The target is a DUF3788 domain-containing protein, or possibly one domain of it.

Target sequence: MPYERIISKEHRPSNENILKTIGDITYWLELRQYLESSYDFTPELIDGGKHGWAIRYRRSGKTLCNLIPEKGAFTVLIVLGKKEAEKALSIMDQLNANVRQLLDNAKQLHDGRWLWIRVRKQGDVKSIKELLKIKRKPKKAE

The binder is a nanobody, numbered sequentially along its chain rather than by an antibody scheme.

Starting binder: QVQLVETGGGLVQPGGSLRLSCTASGFTISKVKLTWYRQAPGKQRELVAVIQEDGNKTNYTDSVRGRFTISRDNTKNMVYLQMNSLKPEDTAVYYCNVNLLLSWGQGTQVTVSS

A model of the two together, with the target as the first chain:
């Protein structure tokens, strides 16, 4: 979806620029704290090209998710492999309506189902946490 | 505008008390854990206290445990640090943050001197 993202080939955004772009950063902070306390994946600011600058949580060649700042919000990109997608479908009743719809509509590509979850409400954050648990068991029970 | 503003510092004698406040703007603190840090002259910034998002779990660096209390008021979007039995070693600029995810504010100076 063509939300207004940070697209600059010449300048990587500062943390302040990222936060200002998002505006109300409540869910951004909640999710980043969750990721950094529950997992040992290292955040890295990356140039996603046409998809915008993003914070990628990656370890040993494995990506957990990307957080993509957008004007007034942010999107979490989660890529589910075949078995991970099957597990996500088996827990549909634990996902909010927005994330269920995204999961139902996502095409199965050769590298998985790409879920672009724009975060607007607490249910989105809760659903994202459930999907992350499918990809990797957290260090501590949530 | 995302902002954390620290207030409540001052000059106090050893054994005295101060209450620091941190006011958050641009986000709601209810879903995040909050942290107080301090930086003494010539030293690196160090963690002082943490309060979890539910407000019932707190943790402290050893040098302040039993003397300092972190608390939050989600309705006012504020975090506090009650500092009792202050010592000269507590002299520092005090800052609040969200796991270092925000830009540092100006801080509030606490000076403990006889």
């Amino acid at each position: 979806m063509p939300y207004e993202r940070i697209i600059s080939k010449e300048h990587r955004p500062s943390n302040e620029n990222i936060l200002k772009t998002i505006g109300d950063i409540t869910y951004w902070l909640e999710l980043r704290q969750y990721l950094e306390s529950s997992y040992d994946f290292t955040p890295e600011l990356i140039d996603g090209g046409k998809h915008g600058w993003a914070i990628r949580y990656r370890r040993s060649g494995k990506t957990l998710c990307n957080l993509i700042p957008e004007k007034g919000a942010f999107t979490v990109l989660i890529v589910l492999g075949k078995k991970e997608a099957e597990k996500a479908l088996s827990i549909m009743d634990q996902l909010n309506a927005n994330v269920r719809q995204l999961l139902d509509n996502a095409k199965q590509l050769h590298d998985g189902r790409w879920l672009w979850i724009r975060v607007r409400k607490q249910g989105d954050v809760k659903s994202i946490k459930e999907l992350l648990k499918i990809k990797r068991k957290p260090k501590k029970a949530e | 505008q995302v902002q954390l503003v620290e207030t409540g510092g001052g000059l106090v004698q050893p054994g005295g008390s101060l209450r620091l406040s941190c006011t958050a703007s641009g986000f709601t603190i209810s879903k995040v854990k909050l942290t107080w840090y301090r930086q003494a002259p010539g030293k690196q910034r160090e963690l002082v206290a943490v309060i979890q998002e539910d407000g019932n779990k707190t943790n402290y660096t050893d040098s302040v445990r039993g003397r300092f209390t972190i608390s939050r008021d989600n309705t006012k979007n504020m975090v506090y640090l009650q500092m009792n039995s202050l010592k000269p070693e507590d002299t520092a600029v005090y800052y609040c943050n969200v796991n270092l995810l925000l830009s540092w504010g100006q801080g509030t100076q606490v000076t403990v001197s006889s």

The site is mostly helical. The starting binder's CDR1 lies along target I25, T26, L29, E30 and Q33, while CDR3 meets target N15, L29, R32 and Q33. All structures and binding effects here are computed, not measured. Each design is compared with the working design, the best so far.

Should I expect V32→L to boost binding?

Result: Yes, a boost is predicted, and this becomes the working design. In CDR1, valine rests against target L29, E30 and Q33. Leucine keeps L29 and E30, while both it and binder V98 lose touch with Q33. The longer hydrophobic side chain may fit better beside target L29, though the contacts alone do not explain the gain.

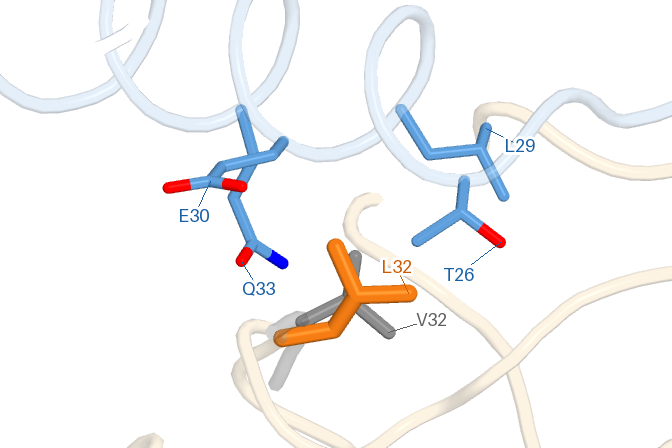
V32→L beside target T26, L29, E30 and Q33, with the old side chain gray, the new one orange and target residues blue. Each close-up shows one of several predicted models, with close polar atoms joined by dashes; the discussion ignores those that don't recur across predictions.

Could T28→H with K31→R give the binder a tighter hold?

Result: Yes, the predicted hold is tighter, and both CDR1 changes carry forward. Position 28 keeps its backbone hydrogen bond to target T26. Arginine, like lysine, lies against target E30, but it also reaches Q122 and hydrogen-bonds to it. That bond plausibly helps, although neither change is tested alone.

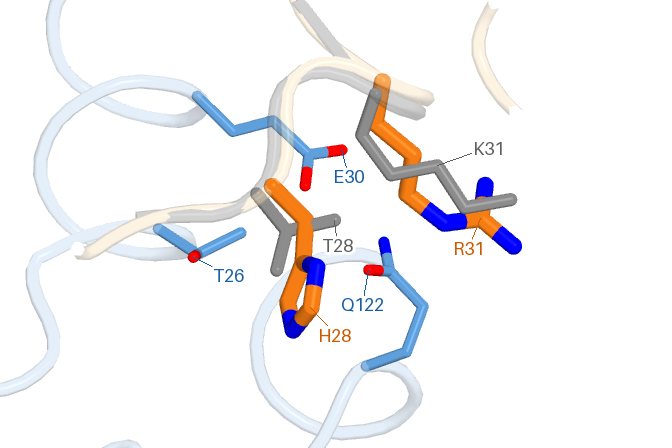
T28→H and K31→R with target T26, E30 and Q122.

In which direction does G26→D with L101→T push predicted binding?

Result: Nowhere; it stays about level, and the working design stands. CDR1 position 26 only grazes the target either way. In CDR3, threonine keeps the backbone hydrogen bond to target N15 but gives up leucine's packing against L29, R32 and Q33. Other contacts shift, and new backbone bonds from binder V2 to target E16 and binder V98 to target Q33 may offset the losses.

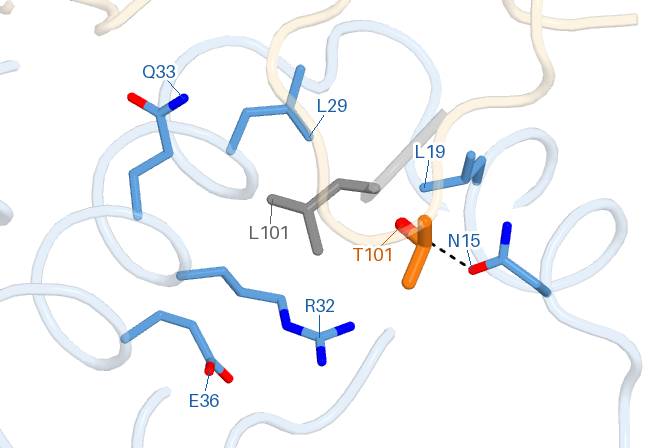
L101→T near target N15, L29, R32 and Q33.

Is predicted binding gained or reduced with L32→F?

Result: Greatly reduced, so leucine stays. Phenylalanine still touches target L29 and E30, but its CDR1 neighbours suffer: F27 leaves target I25, H28 loses its bond to T26, and R31 leaves E30. The ring seems too bulky for the loop to sit properly.

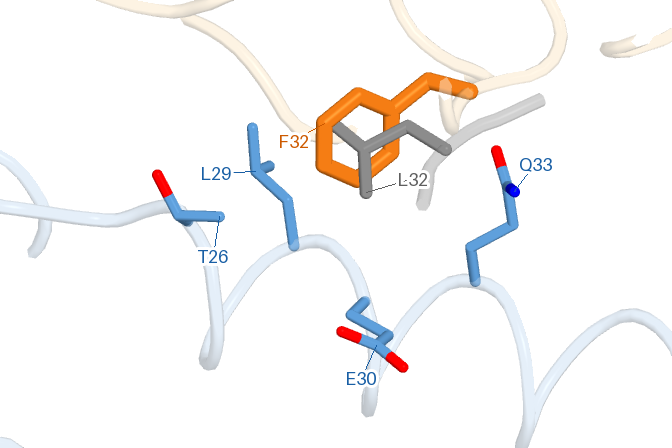
L32→F beside target T26, L29, E30 and Q33.

Is the H28→S design predicted to outperform the working design at binding?

Result: No, they perform about alike, and histidine is kept. Serine makes the same backbone hydrogen bond to target T26 as histidine and the original threonine. A bond made through the main chain probably leaves some freedom in the side chain.

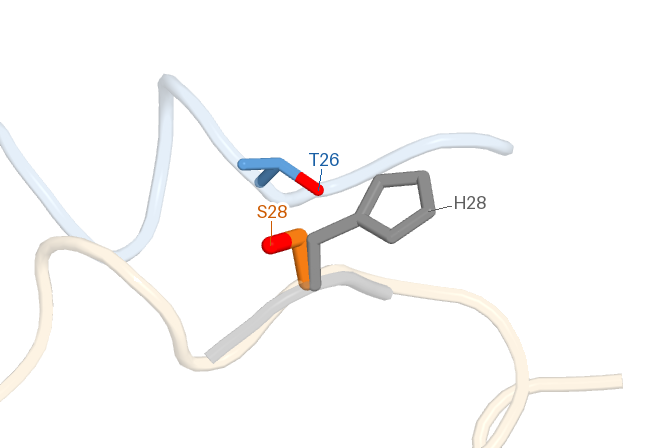
H28→S next to target T26.

Is L100→F with L102→H favourable or unfavourable for binding?

Result: Strongly favourable in the prediction, making this the working design. Both changes are in CDR3. L100 has no stable contact, whereas phenylalanine lies against target R32, Q33 and E36, whose long side chains can offer a ring a broad surface. Position 102 moves from target L29 to the polar N15.

The new contacts apparently outweigh the loss of binder K33's packing and N99's hydrogen bond at target Q33, and of binder L101's packing on target L29. How the credit divides between the changes is unknown.

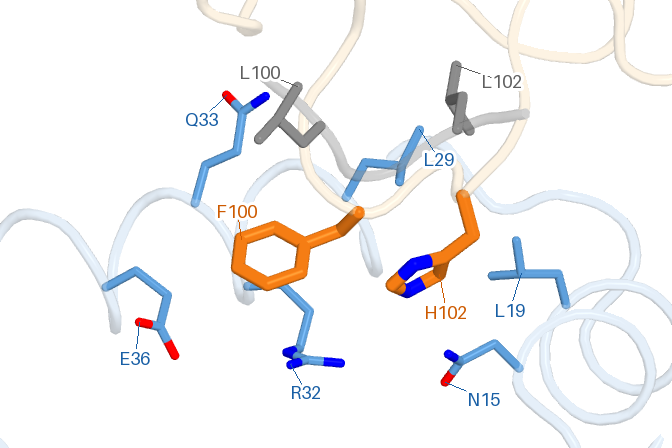
L100→F and L102→H near target N15, L29, R32, Q33 and E36, with the old binder laid onto the new pose.

Should I expect K33→S to boost binding?

Result: No, expect a decline; lysine remains. Both residues hydrogen-bond to target Q33 through the CDR1 backbone, so the contacts do not account for the drop.

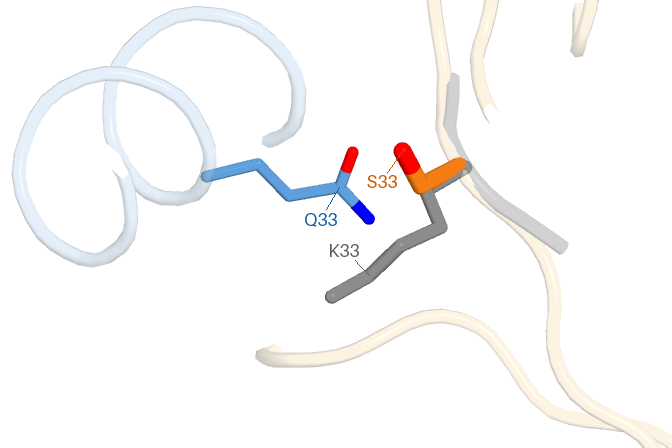
Binder K33→S beside target Q33.

Could L32→K with K33→Y give the binder a tighter hold?

Result: No, the predicted hold is far looser, and the pair is dropped. In the working design, L32 nestles against target L29, E30 and Q33, and K33 bonds to that same Q33. The changed binder cannot be placed reliably, so its contacts are unknown. A charge beside hydrophobic target L29 could be costly, but tyrosine may also contribute.

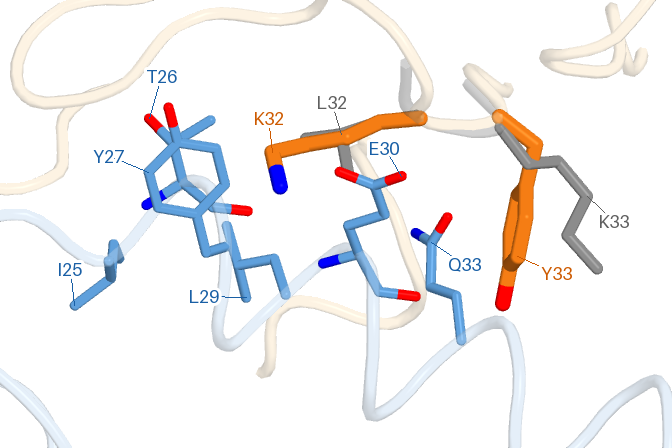
L32→K and K33→Y near target L29, E30 and Q33, with the variant laid onto the earlier design's pose.

In which direction does R31→Q with L32→D push predicted binding?

Result: Sharply downward, so neither change is kept. Again no trustworthy binding arrangement emerges. The pair removes the arginine that bonds to target Q122 and the leucine that covers target L29. Aspartate would also bring negative charge near target E30, though its effect cannot be separated from glutamine's.

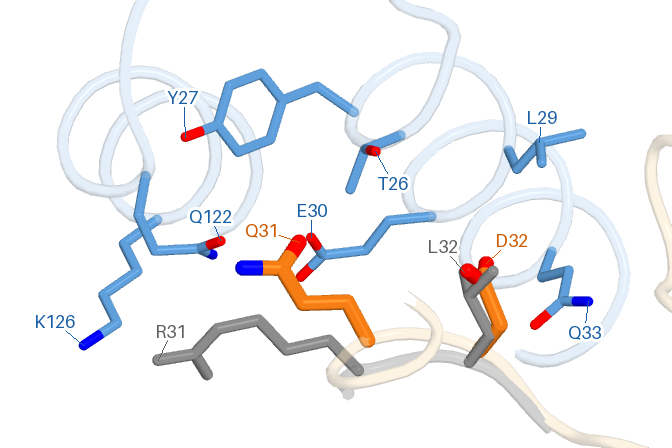
R31→Q and L32→D near target L29, E30 and Q122, with the variant laid onto the earlier design's pose.

Is predicted binding gained or reduced with H102→R?

Result: Greatly reduced, and histidine stays. Arginine touches target N15 just as histidine does, and binder F100 even adds a backbone hydrogen bond to N15. The contacts leave the loss unexplained; perhaps a long, positively charged side chain suits this spot poorly.

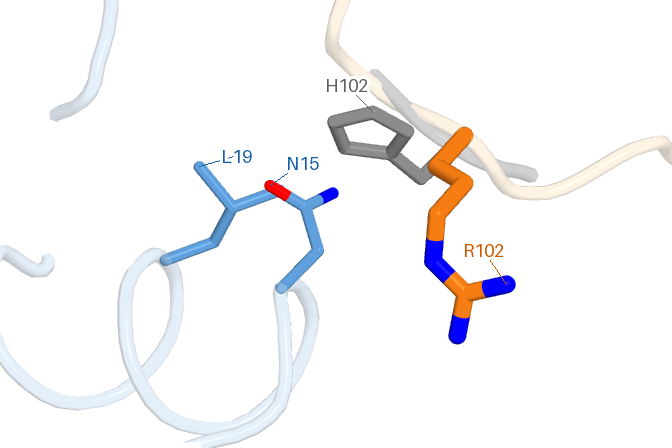
H102→R near target N15 and L19.

Is the design with K57→S and F100→T predicted to outperform the working design at binding?

Result: No, it falls far short and is set aside. CDR2 position 57 has no lasting target contact with either residue. Threonine at 100 still meets target R32 and Q33 and hydrogen-bonds to the backbone of L29, but no longer reaches E36. Binder H102 also leaves target N15.

Binder N99 regains its bond to target Q33, and binder R31 forms a salt bridge with target E30 while nearing the positive K129. Losing the ring is the likelier cause of the decline, though it is not isolated.

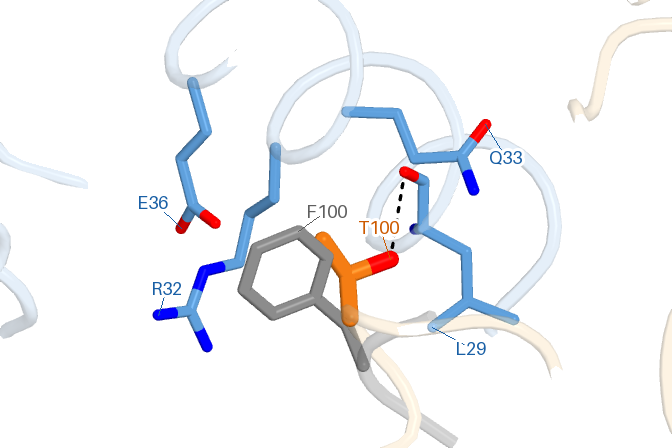
F100→T against target L29, R32, Q33 and E36.

Is R31→Y favourable or unfavourable for binding?

Result: Strongly unfavourable in the prediction, so arginine is retained. Tyrosine still lies against target E30 and Q122, but the hydrogen bond to Q122 disappears, as does the positive charge near E30. Simply filling this space appears insufficient.

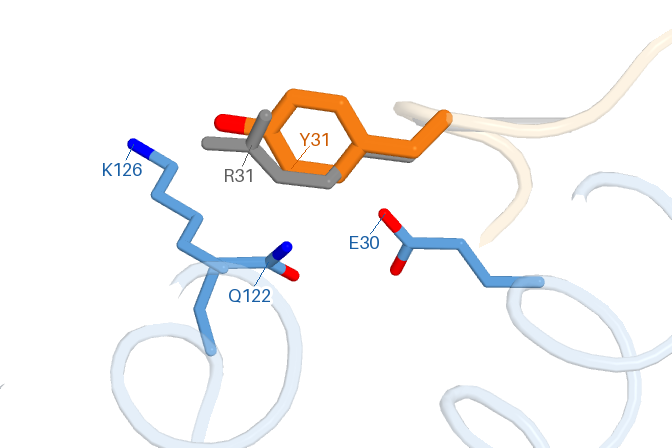
R31→Y among target E30, Q122 and K126.

Should I expect L32→F to boost binding now that the binder carries F100 and H102?

Result: No, expect a steep decline; leucine stays. Leucine fits against target L29, E30 and Q33, whereas the phenylalanine design has no dependable modelled position on the target. The ring fares badly with both versions of CDR3, which suggests a size limit at position 32.

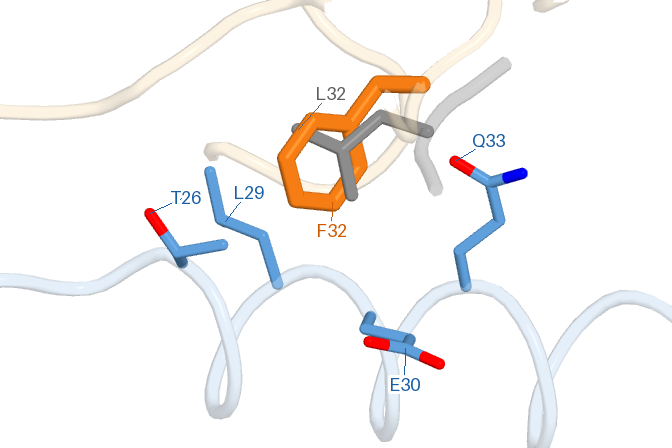
L32→F near target T26, L29, E30 and Q33.

Could R31→E with L101→F give the binder a tighter hold?

Result: No, the predicted hold is much looser, and both are discarded. Glutamate loses arginine's contact with target Q122 and sets a negative charge beside target E30. Phenylalanine at 101 settles against target I25, which leucine only brushes, and binder F100 gains a backbone bond to target N15. Repulsion and the lost Q122 bond are plausible causes, but the changes are not separated.

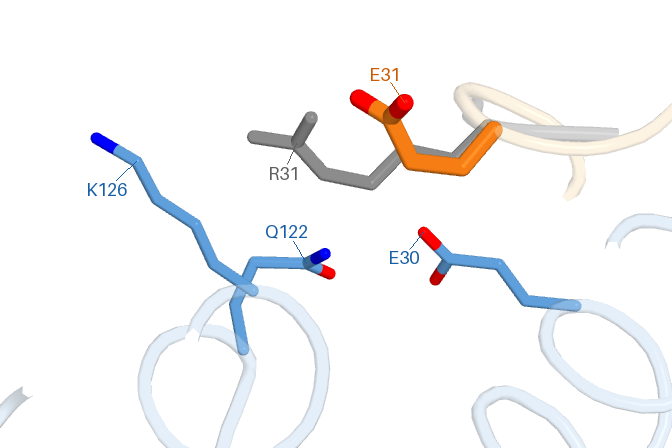
R31→E among target E30, Q122 and K126.

In which direction does N99→Q push predicted binding?

Result: Nowhere; it stays roughly put, and asparagine is kept. This CDR3 asparagine only skims target L29 and Q33. Glutamine rests on Q33 and adds a backbone hydrogen bond to it, yet the extra contact brings no clear benefit.

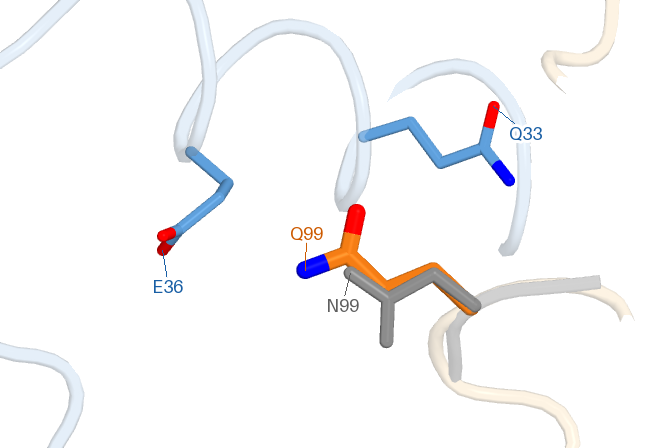
N99→Q beside target Q33 and E36.

The best design overall carries T28→H, K31→R, V32→L, L100→F and L102→H. Its interface is modelled with confidence, and its predicted binding is far better than the starting binder's.

Final binder: QVQLVETGGGLVQPGGSLRLSCTASGFHISRLKLTWYRQAPGKQRELVAVIQEDGNKTNYTDSVRGRFTISRDNTKNMVYLQMNSLKPEDTAVYYCNVNFLHSWGQGTQVTVSS

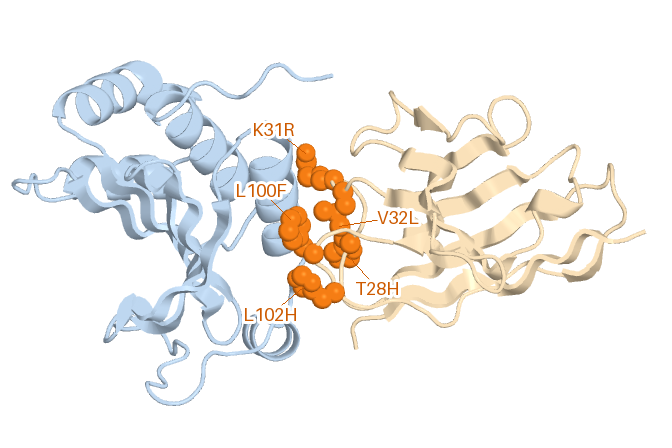
The whole final complex, with the target pale blue, the binder pale orange and side chains that differ from the start as orange spheres.

For this target, the predictions favor a medium-sized aliphatic side chain, leucine, at binder position 32, against target L29, E30 and Q33. They favor arginine at 31, lying along target E30 and bonding to Q122. In CDR3 they favor the pairing of phenylalanine at 100, across target R32, Q33 and E36, with histidine at 102 against target N15.

Binder V2 and F27 supply hydrophobic contact with target I25, and positions 28 and 33 provide backbone bonds to target T26 and Q33. Position 28 tolerates serine and 99 tolerates glutamine, but 33 does better with lysine than serine.

The predictions argue against phenylalanine at 32, tyrosine at 31 and arginine at 102. Charged residues at 32, glutamine or glutamate at 31 and threonine at 100 also look best avoided, though each appears only alongside another change.